# Docking an antibody onto an arginine-rich patch

Target, Small CPxCG-related zinc finger protein from Haladaptatus pallidirubidus (the sequence may be one domain of it): MTCPDCGEERLSFVVPSELREDVPGEPISVLLCPHCLQLEPVEDPNTEFTDFTTLSDALPKDEDTAAAMALAAALLSSLALHRQHIDALLDRVEAAGVDPLLVLDRLADDPELEPNFDIESRRRQLLQLRE

Starting antibody Fv, heavy chain (HC) and light chain (LC): VH: DVQLQESGPSLVKPSQTLSLTCSVTGDSLKIYEASWIRKFPGNRLEYMGYVEDERNTHYNPSLKSRISITRDTSKNQYYLDLNSVTTEDTATYYCANFLLLYWGQGTLVTVSA VL: DIVLTQSPATLSVTPGNSVSLSCRASQSDDTVIHWYQQKSHESPRLLIKYTSKLASGIPSRFRGRGRGTRFRLSINSVETEDFGMYFCQQDSEDLLTFGGGTKLEIK

Here is the predicted structure of the unmutated complex.
């Protein structure tokens, strides 16, 4: 389960059922790289699964809110192609009383994360998109 | 304000490479990524692709064998190279941010012998 | 791949009347449609995002609707500044795709 982008070990997560329609392909579970946020949907639930809150201390403590935020952040690598999905996931984060842009700022400061995109640039683009 | 401006040749011969530059100017805001879109005679729009960096590029499959989109962050410039052009590549070429919210004015490129 | 078919190709209207422009997707993939306007000598401008959400600064006389494979852009009481080209656009897989456009012109 090695990440094709950075070579780190990817972790398996179950997508909460209420979020599944907001993730491209509507997967039951995903492989997510804890280093670069590379995301791959999977259909086989036989893998040992990890709590989304463990990806970064920057994430919300509520597991479903953490899942929505982590999935949105991972999809930012292709923001133009996933505008609808990201917007829906961020709406759920906001509905839980969490500011997703503040979480992105904290994720950008996490030394264990090196995504394949510039989080600060994506934050600016999300402000433009969601006005 | 941010402004995008396309520049490059207005005439290219068949079989050559079409090379365009998108320059980003304005206040302190940077465009991190850029898309290229072209408008053919007859008003059809075609999304060509975008670049964020060497690992985050996406190309229209119909162009993937001929297209390269790159950037130089130190110059706030983005580049389009389209190889082996034919007269069917005659179009007005636009750069835009990848959300398609900010567009350049477009530059007409004619491919003619 | 999804093909977007816009109709009519040209729509003539007297200012003050209302119009509706059609965009049909070849597949029903939970697609949403964005709408762009391009006036003569101008770059395209976003009007409607996610099928029905008005973009910032766009007058409320513009309205988007649709689901599945059928989408429409309505302009209530067309104004003279509304004449120009209208394109639908969708996000799908690894590609953004535009419709063929509808030219809105004065009758």
């Amino acid at each position: 389960m090695t990440c094709p982008d950075c070579g780190e070990e990817r972790l398996s997560f179950v997508v909460p059922s209420e979020l599944r329609e907001d993730v491209p392909g509507e997967p039951i579970s995903v492989l997510l790289c804890p280093h670069c946020l590379q995301l791959e949907p999977v259909e086989d639930p036989n893998t040992e699964f990890t709590d989304f809150t463990t990806l970064s201390d920057a994430l919300p403590k509520d597991e479903d809110t953490a899942a929505a935020m982590a999935l949105a952040a991972a999809l930012l690598s292709s923001l133009a192609l996933h505008r609808q999905h990201i917007d829906a996931l961020l709406d759920r984060v906001e509905a839980a009383g969490v500011d997703p842009l503040l979480v992105l700022d904290r994720l950008a400061d996490d030394p264990e994360l090196e995504p394949n995109f510039d989080i600060e640039s994506r934050r600016r683009q999300l402000l433009q998109l969601r006005e | 304000d941010v402004q995008l401006q396309e520049s490059g040749p207005s005439l290219v011969k068949p079989s050559q490479t079409l090379s365009l530059t998108c320059s980003v100017t304005g206040d302190s805001l940077k465009i991190y990524e850029a898309s290229w879109i072209r408008k053919f005679p007859g008003n059809r729009l075609e999304y060509m692709g975008y670049v964020e960096d060497e690992r985050n590029t996406h190309y229209n499959p119909s162009l993937k064998s001929r297209i390269s989109i790159t950037r130089d962050t130190s110059k706030n410039q983005y580049y389009l190279d389209l190889n082996s052009v034919t007269t069917e590549d005659t179009a007005t070429y636009y750069c835009a941010n990848f959300l398609l919210l900010y567009w350049g004015q477009g530059t007409l490129v004619t491919v003619s012998a | 791949d999804i093909v977007l078919t816009q109709s009519p190709a040209t729509l003539s209207v007297t200012p003050g009347n209302s119009v509706s422009l059609s965009c049909r997707a070849s597949q029903s993939d939970d697609t949403v449609i964005h709408w762009y306007q391009q006036k003569s000598h101008e770059s395209p401008r976003l009007l409607i995002k996610y099928t029905s959400k008005l973009a910032s600064g766009i007058p409320s006389r513009f309205r988007g609707r649709g689901r599945g494979t059928r989408f429409r852009l309505s302009i209530n009481s067309v104004e003279t500044e509304d004449f120009g080209m209208y394109f639908c656009q969708q996000d799908s897989e690894d590609l953004l795709t535009f419709g063929g456009g509808t030219k809105l012109e004065i009758k």

Residues are numbered sequentially along each chain.

## The patch on the target

The patch we care about is mostly helical. It carries several arginines (R83, R122, R124, R130), a nonpolar stretch (L79, A80, L81, with L129 nearby), and a polar fringe that includes S77, Q84, S121, Q125 and Q128. D87 and E131 add a little negative charge. So a binder here has to answer positive charge and greasy surface at the same time.

All structures are models, and computation alone judged whether each mutation helped, hurt or made no difference. Whether any of these antibodies truly binds is unknown. For the starting design, the modelling did not settle on a trustworthy way of docking, so we begin without a contact map.

## Loops of both chains

The first mutant combined HC Y50Q/N56D, both in CDR-H2, with L101A in CDR-H3 and LC D91E in CDR-L3. We can't say what the old residues touched. The mutant came out behind in the prediction, and the starting design stayed in place. No reliable docking emerged here either, so the contacts give no reason.

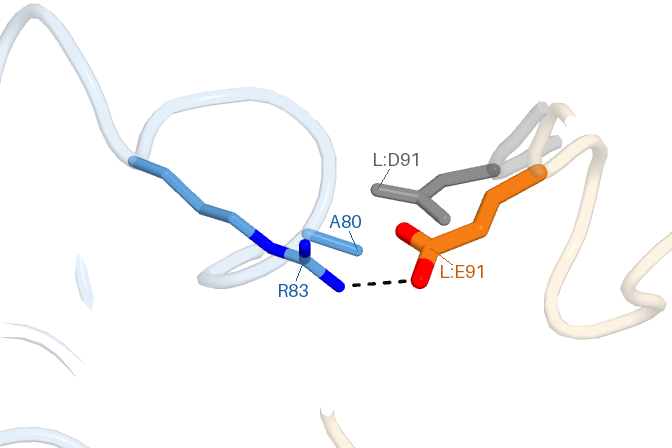
LC D91E, with the old side chain in gray, the new one in orange and target residues A80 and R83 in blue; the old binder is laid onto the new pose. The close-ups each come from a single predicted structure, whose polar contacts are dashed; the text follows the consensus of the predictions, so the two can differ.

Next came a single mutation, LC D30G in CDR-L1, again with no dependable contacts for the old aspartate. Predicted affinity was essentially unchanged, so the mutation was not carried forward. In the model, G30 made a hydrogen bond from its backbone to target Q84. That contact does not depend on a side chain, and it brought no predicted gain.

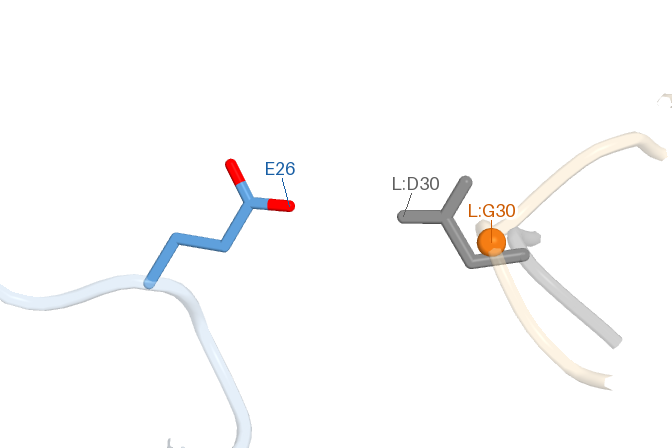
LC D30G, with target residue E26 drawn.

The third mutant joined HC L29S in CDR-H1, HC F98W/Y102L in CDR-H3 and LC D30E in CDR-L1. The old contacts were still undefined. By the model, this mutant was less likely to bind, and the starting design remained the best so far. With no settled pose before or after, the loss can't be assigned to any one of the four.

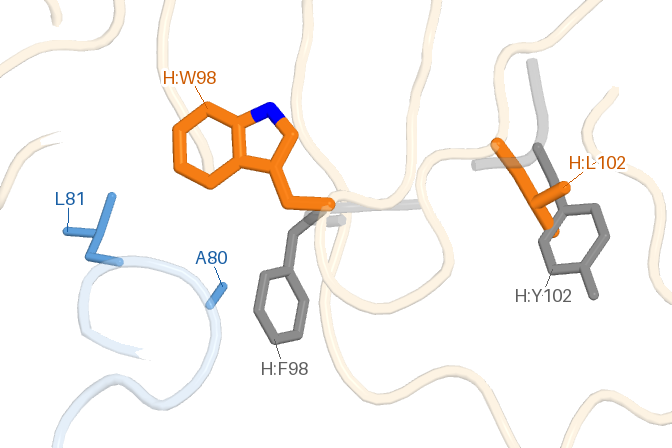
HC F98W and Y102L, with target residues A80 and L81 drawn and the old binder laid onto the new pose.

## CDR-H1 and CDR-H2, facing the arginines

The next mutant paired HC Y32D, in CDR-H1, with LC S92Y, in CDR-L3. Neither old residue had a contact we could trust. This one came out ahead in the prediction and became the best design so far. Now there was an interface to read: HC D32 formed a salt bridge with target R124, and a hydrogen bond and close contact with S121. LC Y92 had no lasting contact. Opposite charges probably favor D32 beside R124, though the two mutations were not tested apart.

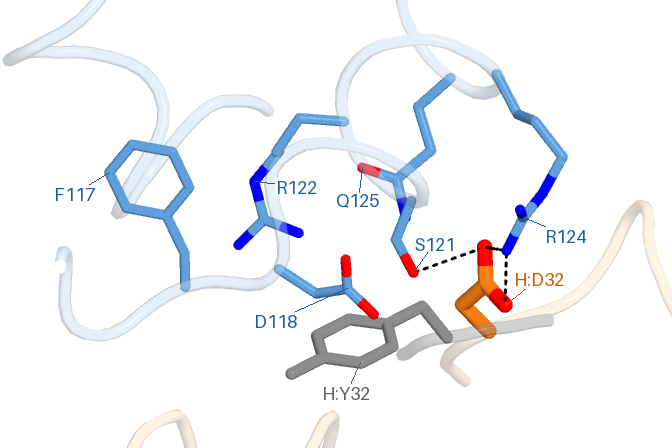
HC Y32D, with target residues F117, D118, S121, R122, R124 and Q125 drawn.

From that design, a mutant combined HC K30G in CDR-H1 with HC E52L in CDR-H2. K30 had used its backbone for a hydrogen bond to target Q128, while E52 had formed a salt bridge with R122. Predicted affinity fell sharply, and the mutant was dropped. The model no longer gave a dependable pose. Two contacts had been put at risk together, and nothing here tells us which mattered more.

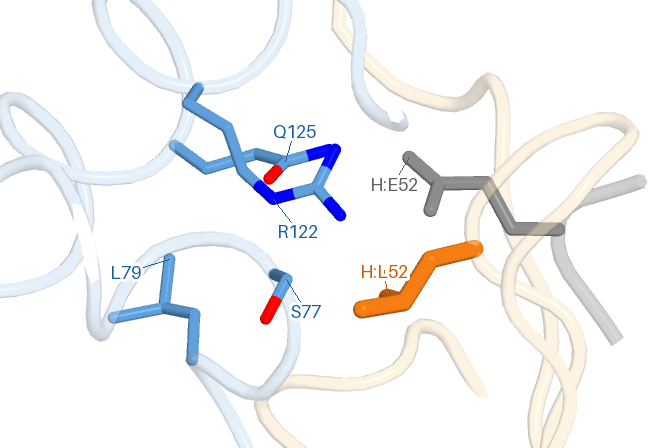
HC E52L, with target residues S77, L79, R122 and Q125 drawn.

## CDR-H3 over the nonpolar stretch

Then came HC H58Y, in CDR-H2, with HC L99A, in CDR-H3. H58 had no lasting contact. L99 nestled against target L79, R83 and Q125, and its backbone hydrogen-bonded to R83. The double mutant was predicted to bind less well, so the best design so far held. Its docking was no longer reliable, which leaves the blame undivided between the larger residue at 58 and the smaller one at 99.

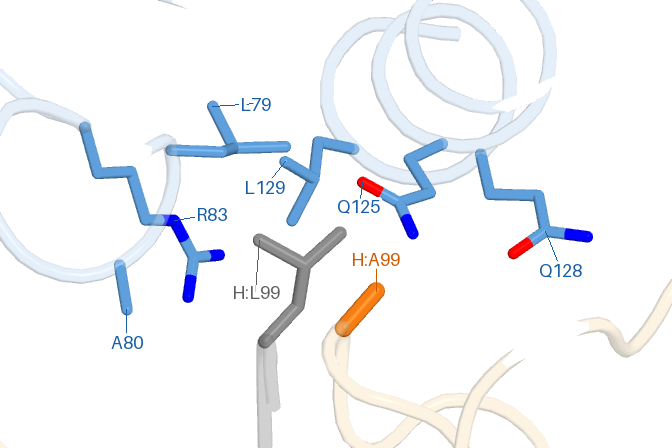
HC L99A, with target residues L79, A80, R83, Q125, Q128 and L129 drawn.

The next mutant had four mutations: HC F98E in CDR-H3, LC K49Y in the framework, and LC D91Y/D94W in CDR-L3. F98 had lain against target L79, A80, R122 and Q125. The K49 side chain had hydrogen-bonded to the backbone of L129, D91 had paired with R83 through a salt bridge, and D94 had grazed L81. The result was far behind in the prediction, and nothing was kept. No trustworthy pose survived. A charged glutamate probably suits the nonpolar surface near L79 and A80 poorly, but four changes at once prevent a firm verdict.

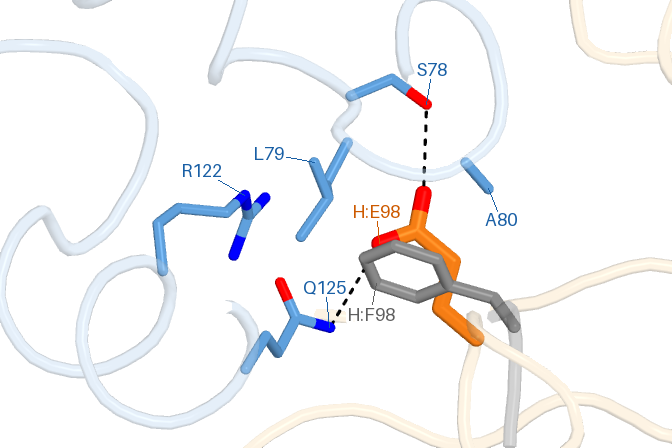
HC F98E, with target residues S78, L79, A80, R122 and Q125 drawn.

The following mutant carried HC E33D in CDR-H1, E52L in CDR-H2 and F98Y in CDR-H3, plus LC V32S in CDR-L1. Before the change, E33 hydrogen-bonded to target Q125, E52 still had its salt bridge with R122, F98 covered the L79 and A80 surface along with R122 and Q125, and LC V32 sat against Q84. This mutant came out ahead, and all four mutations were carried forward.

D33 kept the bond to Q125. L52 merely grazed R122 and Q125, and LC S32 touched Q84 only lightly. Y98 stayed against A80 and added a side-chain hydrogen bond to that residue's backbone. Elsewhere, HC N97 gained a hydrogen bond to Q128, while LC Q89 lost one to R83. Tyrosine's mix of aromatic surface and polarity may suit position 98, but the gain belongs to the group.

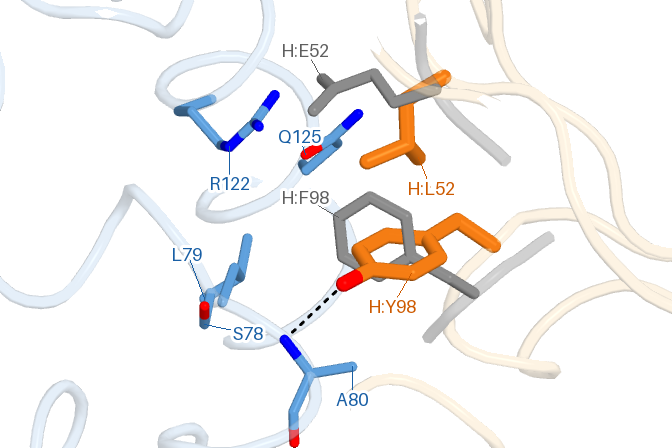
HC F98Y and E52L, with target residues S78, L79, A80, R122 and Q125 drawn.

## The light-chain side and the CDR-H1 edge

Next, HC I31K in CDR-H1 and R55P in CDR-H2 were combined with LC Y50T in CDR-L2 and E93L in CDR-L3. I31 had grazed target Q128, and R55 had rested against N116. LC Y50 had covered R83, Q84 and D87, and E93 had skimmed L81. Predicted affinity fell by a wide margin, and the best design so far was unchanged. The pose became unreliable. Threonine is much smaller than tyrosine and probably can't cover the same surface, although the other three mutations may share the blame.

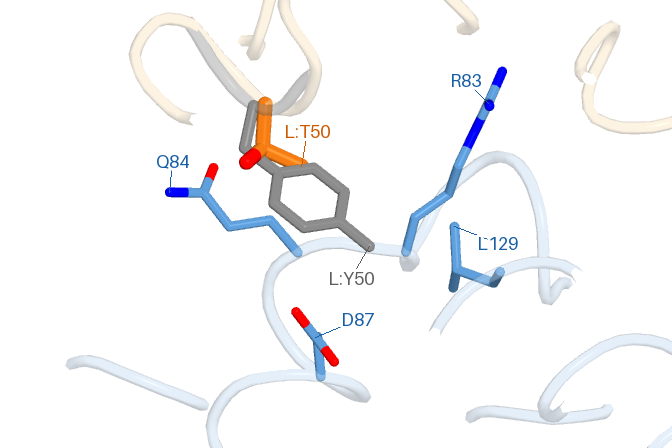
LC Y50T, laid onto the earlier design's pose, with target residues R83, Q84, D87 and L129 drawn.

The next mutant joined HC D32E in CDR-H1 with HC Y102M in CDR-H3. D32 had its hydrogen bond to target S121 and its salt bridge with R124, and Y102 sat against Q128. By the model, the mutant was much less likely to bind, and it was set aside. Yet E32 kept both polar contacts, and M102 still met Q128. HC L29 and R55 lost their contacts with Q128 and N116, while LC H34 gained a hydrogen bond to R83. These modest shifts don't explain so large a drop.

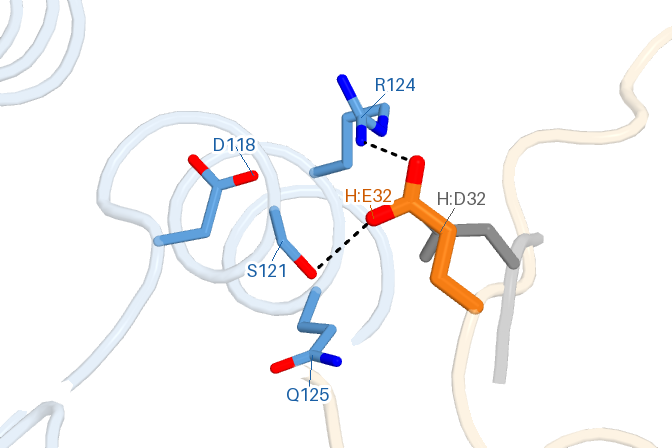
HC D32E, with target residues D118, S121, R124 and Q125 drawn.

## CDR-H3 and its neighbours

Here HC L99A was tried alone. In the best design so far, L99 touched target L79, A80, R83 and L129, and its backbone hydrogen-bonded to R83. The mutant came out ahead, and L99A was carried forward. The binder shifted in the model, leaving A99 against Q128 and L129. The K30 backbone regained a hydrogen bond to Q128, while Y98 lost its bond to the A80 backbone and Y102 its contact with Q128. A smaller residue may let the loop settle better. Because the mutation stood alone, it also casts some suspicion on H58Y in the earlier pair, though the surrounding design had changed since.

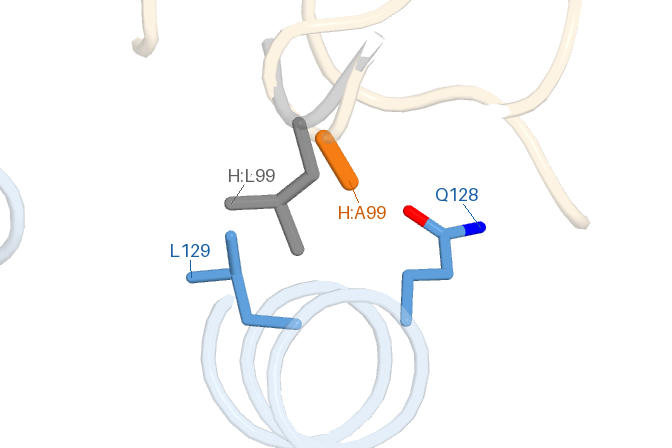
HC L99A, with target residues Q128 and L129 drawn and the old binder laid onto the new pose.

A fourfold mutant followed: HC N56I in CDR-H2, HC Y98N in CDR-H3, and LC Y92E/E93V in CDR-L3. The N56 side chain had hydrogen-bonded to the backbone of target S77. Y98 had lain against A80 and L129, LC Y92 against Q84, and E93 had brushed A80. Predicted affinity dropped steeply, and none of the four was kept.

The pose shifted again. I56 met N116, N98 kept only a backbone-to-backbone hydrogen bond with A80, LC E92 skimmed L81 and Q84, and V93 reached P24. HC D32 traded its salt bridge with R124 for one with R122, and D33 also paired with R122. Asparagine lacks tyrosine's aromatic surface, a likely part of the loss at 98.

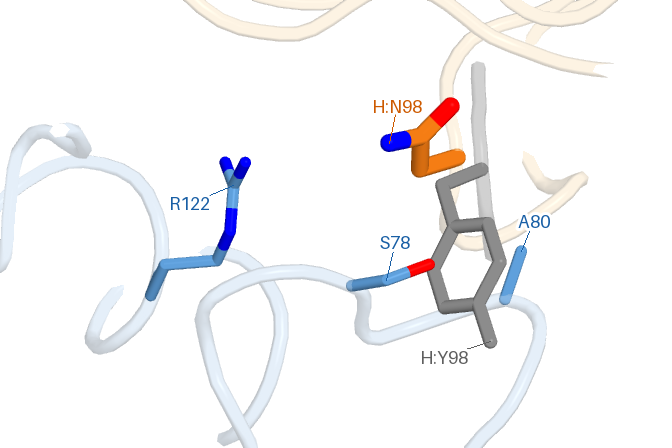
HC Y98N, with target residues S78, A80 and R122 drawn and the old binder laid onto the new pose.

Then HC L52S, in CDR-H2, was paired with LC Y50L, in CDR-L2. L52 had lightly touched target L79, A80, R122 and Q125. The Y50 side chain had hydrogen-bonded to R83 and to the backbone of L129. The prediction put this mutant far behind, so both mutations were discarded. No dependable pose remained. Leucine's side chain cannot form the hydrogen bonds tyrosine made, which may have contributed, as may the change at HC 52.

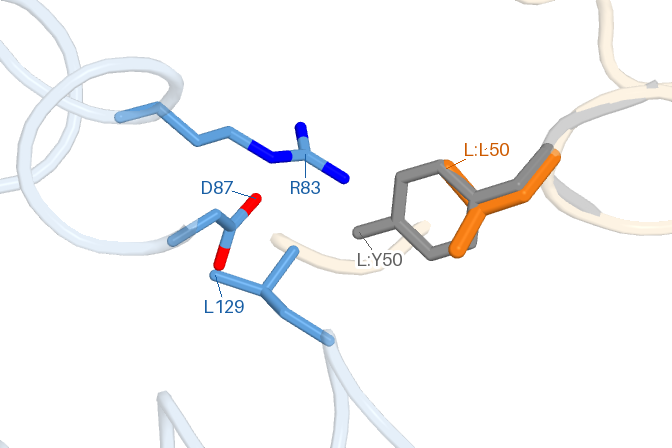
LC Y50L, laid onto the earlier design's pose, with target residues R83, D87 and L129 drawn.

## CDR-H1 and CDR-H2 again

The next mutant put HC K30Y, in CDR-H1, together with LC Y92N, in CDR-L3. The K30 backbone had hydrogen-bonded to target Q128, and LC Y92 had rested against Q84. The mutant was less likely to bind, by the model, and was not carried forward. Y30 kept the backbone bond, but N92 held no lasting contact. HC D32 also lost its hydrogen bond to S121, and LC K49 its bond to the Q128 backbone. The smaller asparagine probably covers Q84 less well, though the pair was never separated.

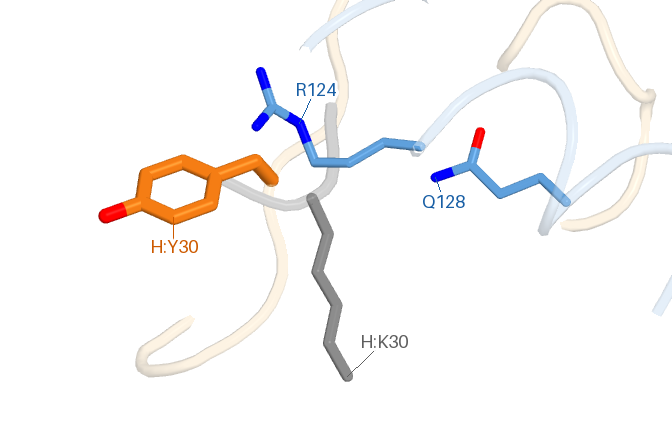
HC K30Y, with target residues R124 and Q128 drawn.

Four heavy-chain mutations came next: L29R/K30G in CDR-H1 and Y50M/T57I in CDR-H2. The L29 backbone had bonded to target R124 and the K30 backbone to Q128. Y50 had sat against A80, and T57 had no lasting contact. Predicted affinity rose, and all four were carried forward.

Oddly, the new residues touched little: R29 and G30 grazed R124 and Q128, M50 brushed A80, and I57 reached nothing steadily. The gains lay elsewhere, with HC L52 and Y98 now against L79. LC Y50 exchanged its bonds to R83 and L129 for one to D87. The contacts don't show which mutation helped.

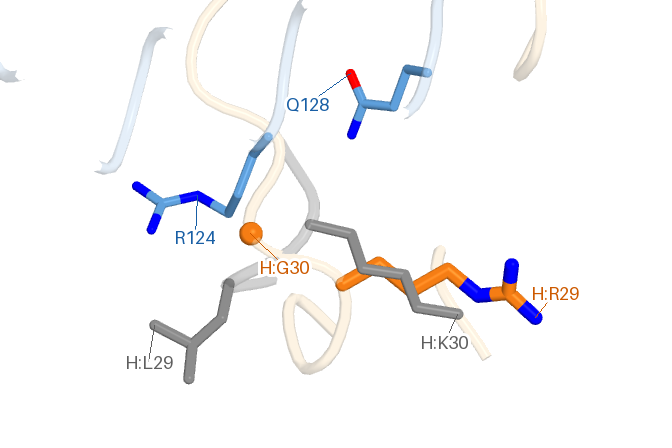
HC K30G and L29R, with target residues R124 and Q128 drawn.

The next mutant combined HC H58Y in CDR-H2, HC A99P in CDR-H3, LC A55L in CDR-L2 and LC D94V in CDR-L3. H58 had sat against target A80, and A99 against Q128 and L129. LC A55 had no lasting contact, while D94 touched A80 and shared a backbone-to-backbone hydrogen bond with it. The mutant came out far behind, and the best design so far stood. The pose was no longer reliable. Tyrosine's extra bulk may be unwelcome at 58, but three other mutations came with it.

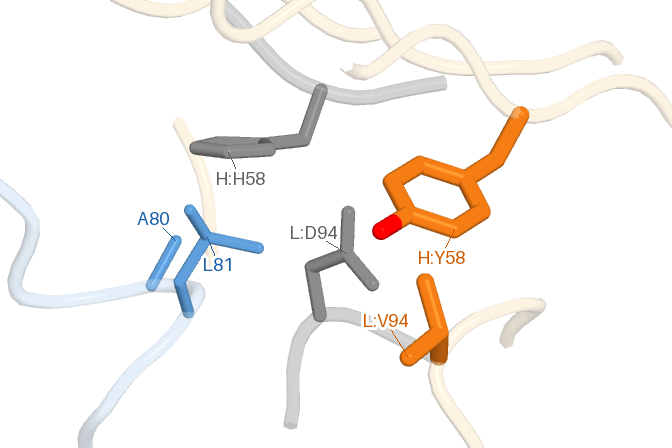
LC D94V and HC H58Y, with target residues A80 and L81 drawn.

## The whole interface

The overall best was the mutant that added HC L29R/K30G/Y50M/T57I, predicted to bind far better than the starting design: VH: DVQLQESGPSLVKPSQTLSLTCSVTGDSRGIDDASWIRKFPGNRLEYMGMVLDERNIHYNPSLKSRISITRDTSKNQYYLDLNSVTTEDTATYYCANYALLYWGQGTLVTVSA VL: DIVLTQSPATLSVTPGNSVSLSCRASQSDDTSIHWYQQKSHESPRLLIKYTSKLASGIPSRFRGRGRGTRFRLSINSVETEDFGMYFCQQDYEDLLTFGGGTKLEIK

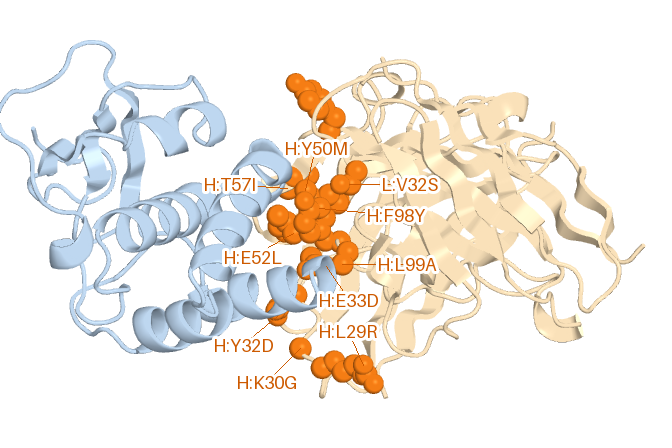
The whole final complex, with the target in pale blue, the binder in pale orange and the side chains that differ from the start as orange spheres.

## What this target wants from a binder

The predictions favor acidic side chains facing the arginines. In the final model, HC D32 pairs with target R124, HC D53 with R122, and LC D91 with R83. Glutamate at HC 32 and at LC 91 appeared only in losing groups, so aspartate is the safer choice, not a proven requirement. HC D33 adds a hydrogen bond to Q125.

Over L79, A80 and L129, HC 98 favors tyrosine; glutamate and asparagine there fell far behind, in company. Aromaticity alone may not be enough, since tryptophan also sat in a losing group. HC 99 favors small alanine over leucine, the clearest lesson because it was tested alone. Leucine at HC 52 suits the final design, despite one poor showing alongside K30G. Keep histidine at HC 58, where tyrosine lost twice, each time with partners.

On the light chain, keep tyrosine at 50, which reaches D87 and R130; threonine and leucine both came with large predicted losses. Keep D94 beside A80 too, since tryptophan and valine fared badly in groups. What the predictions advise against is charge on the nonpolar stretch, bulk at HC 58 and a shrunken side chain at LC 50.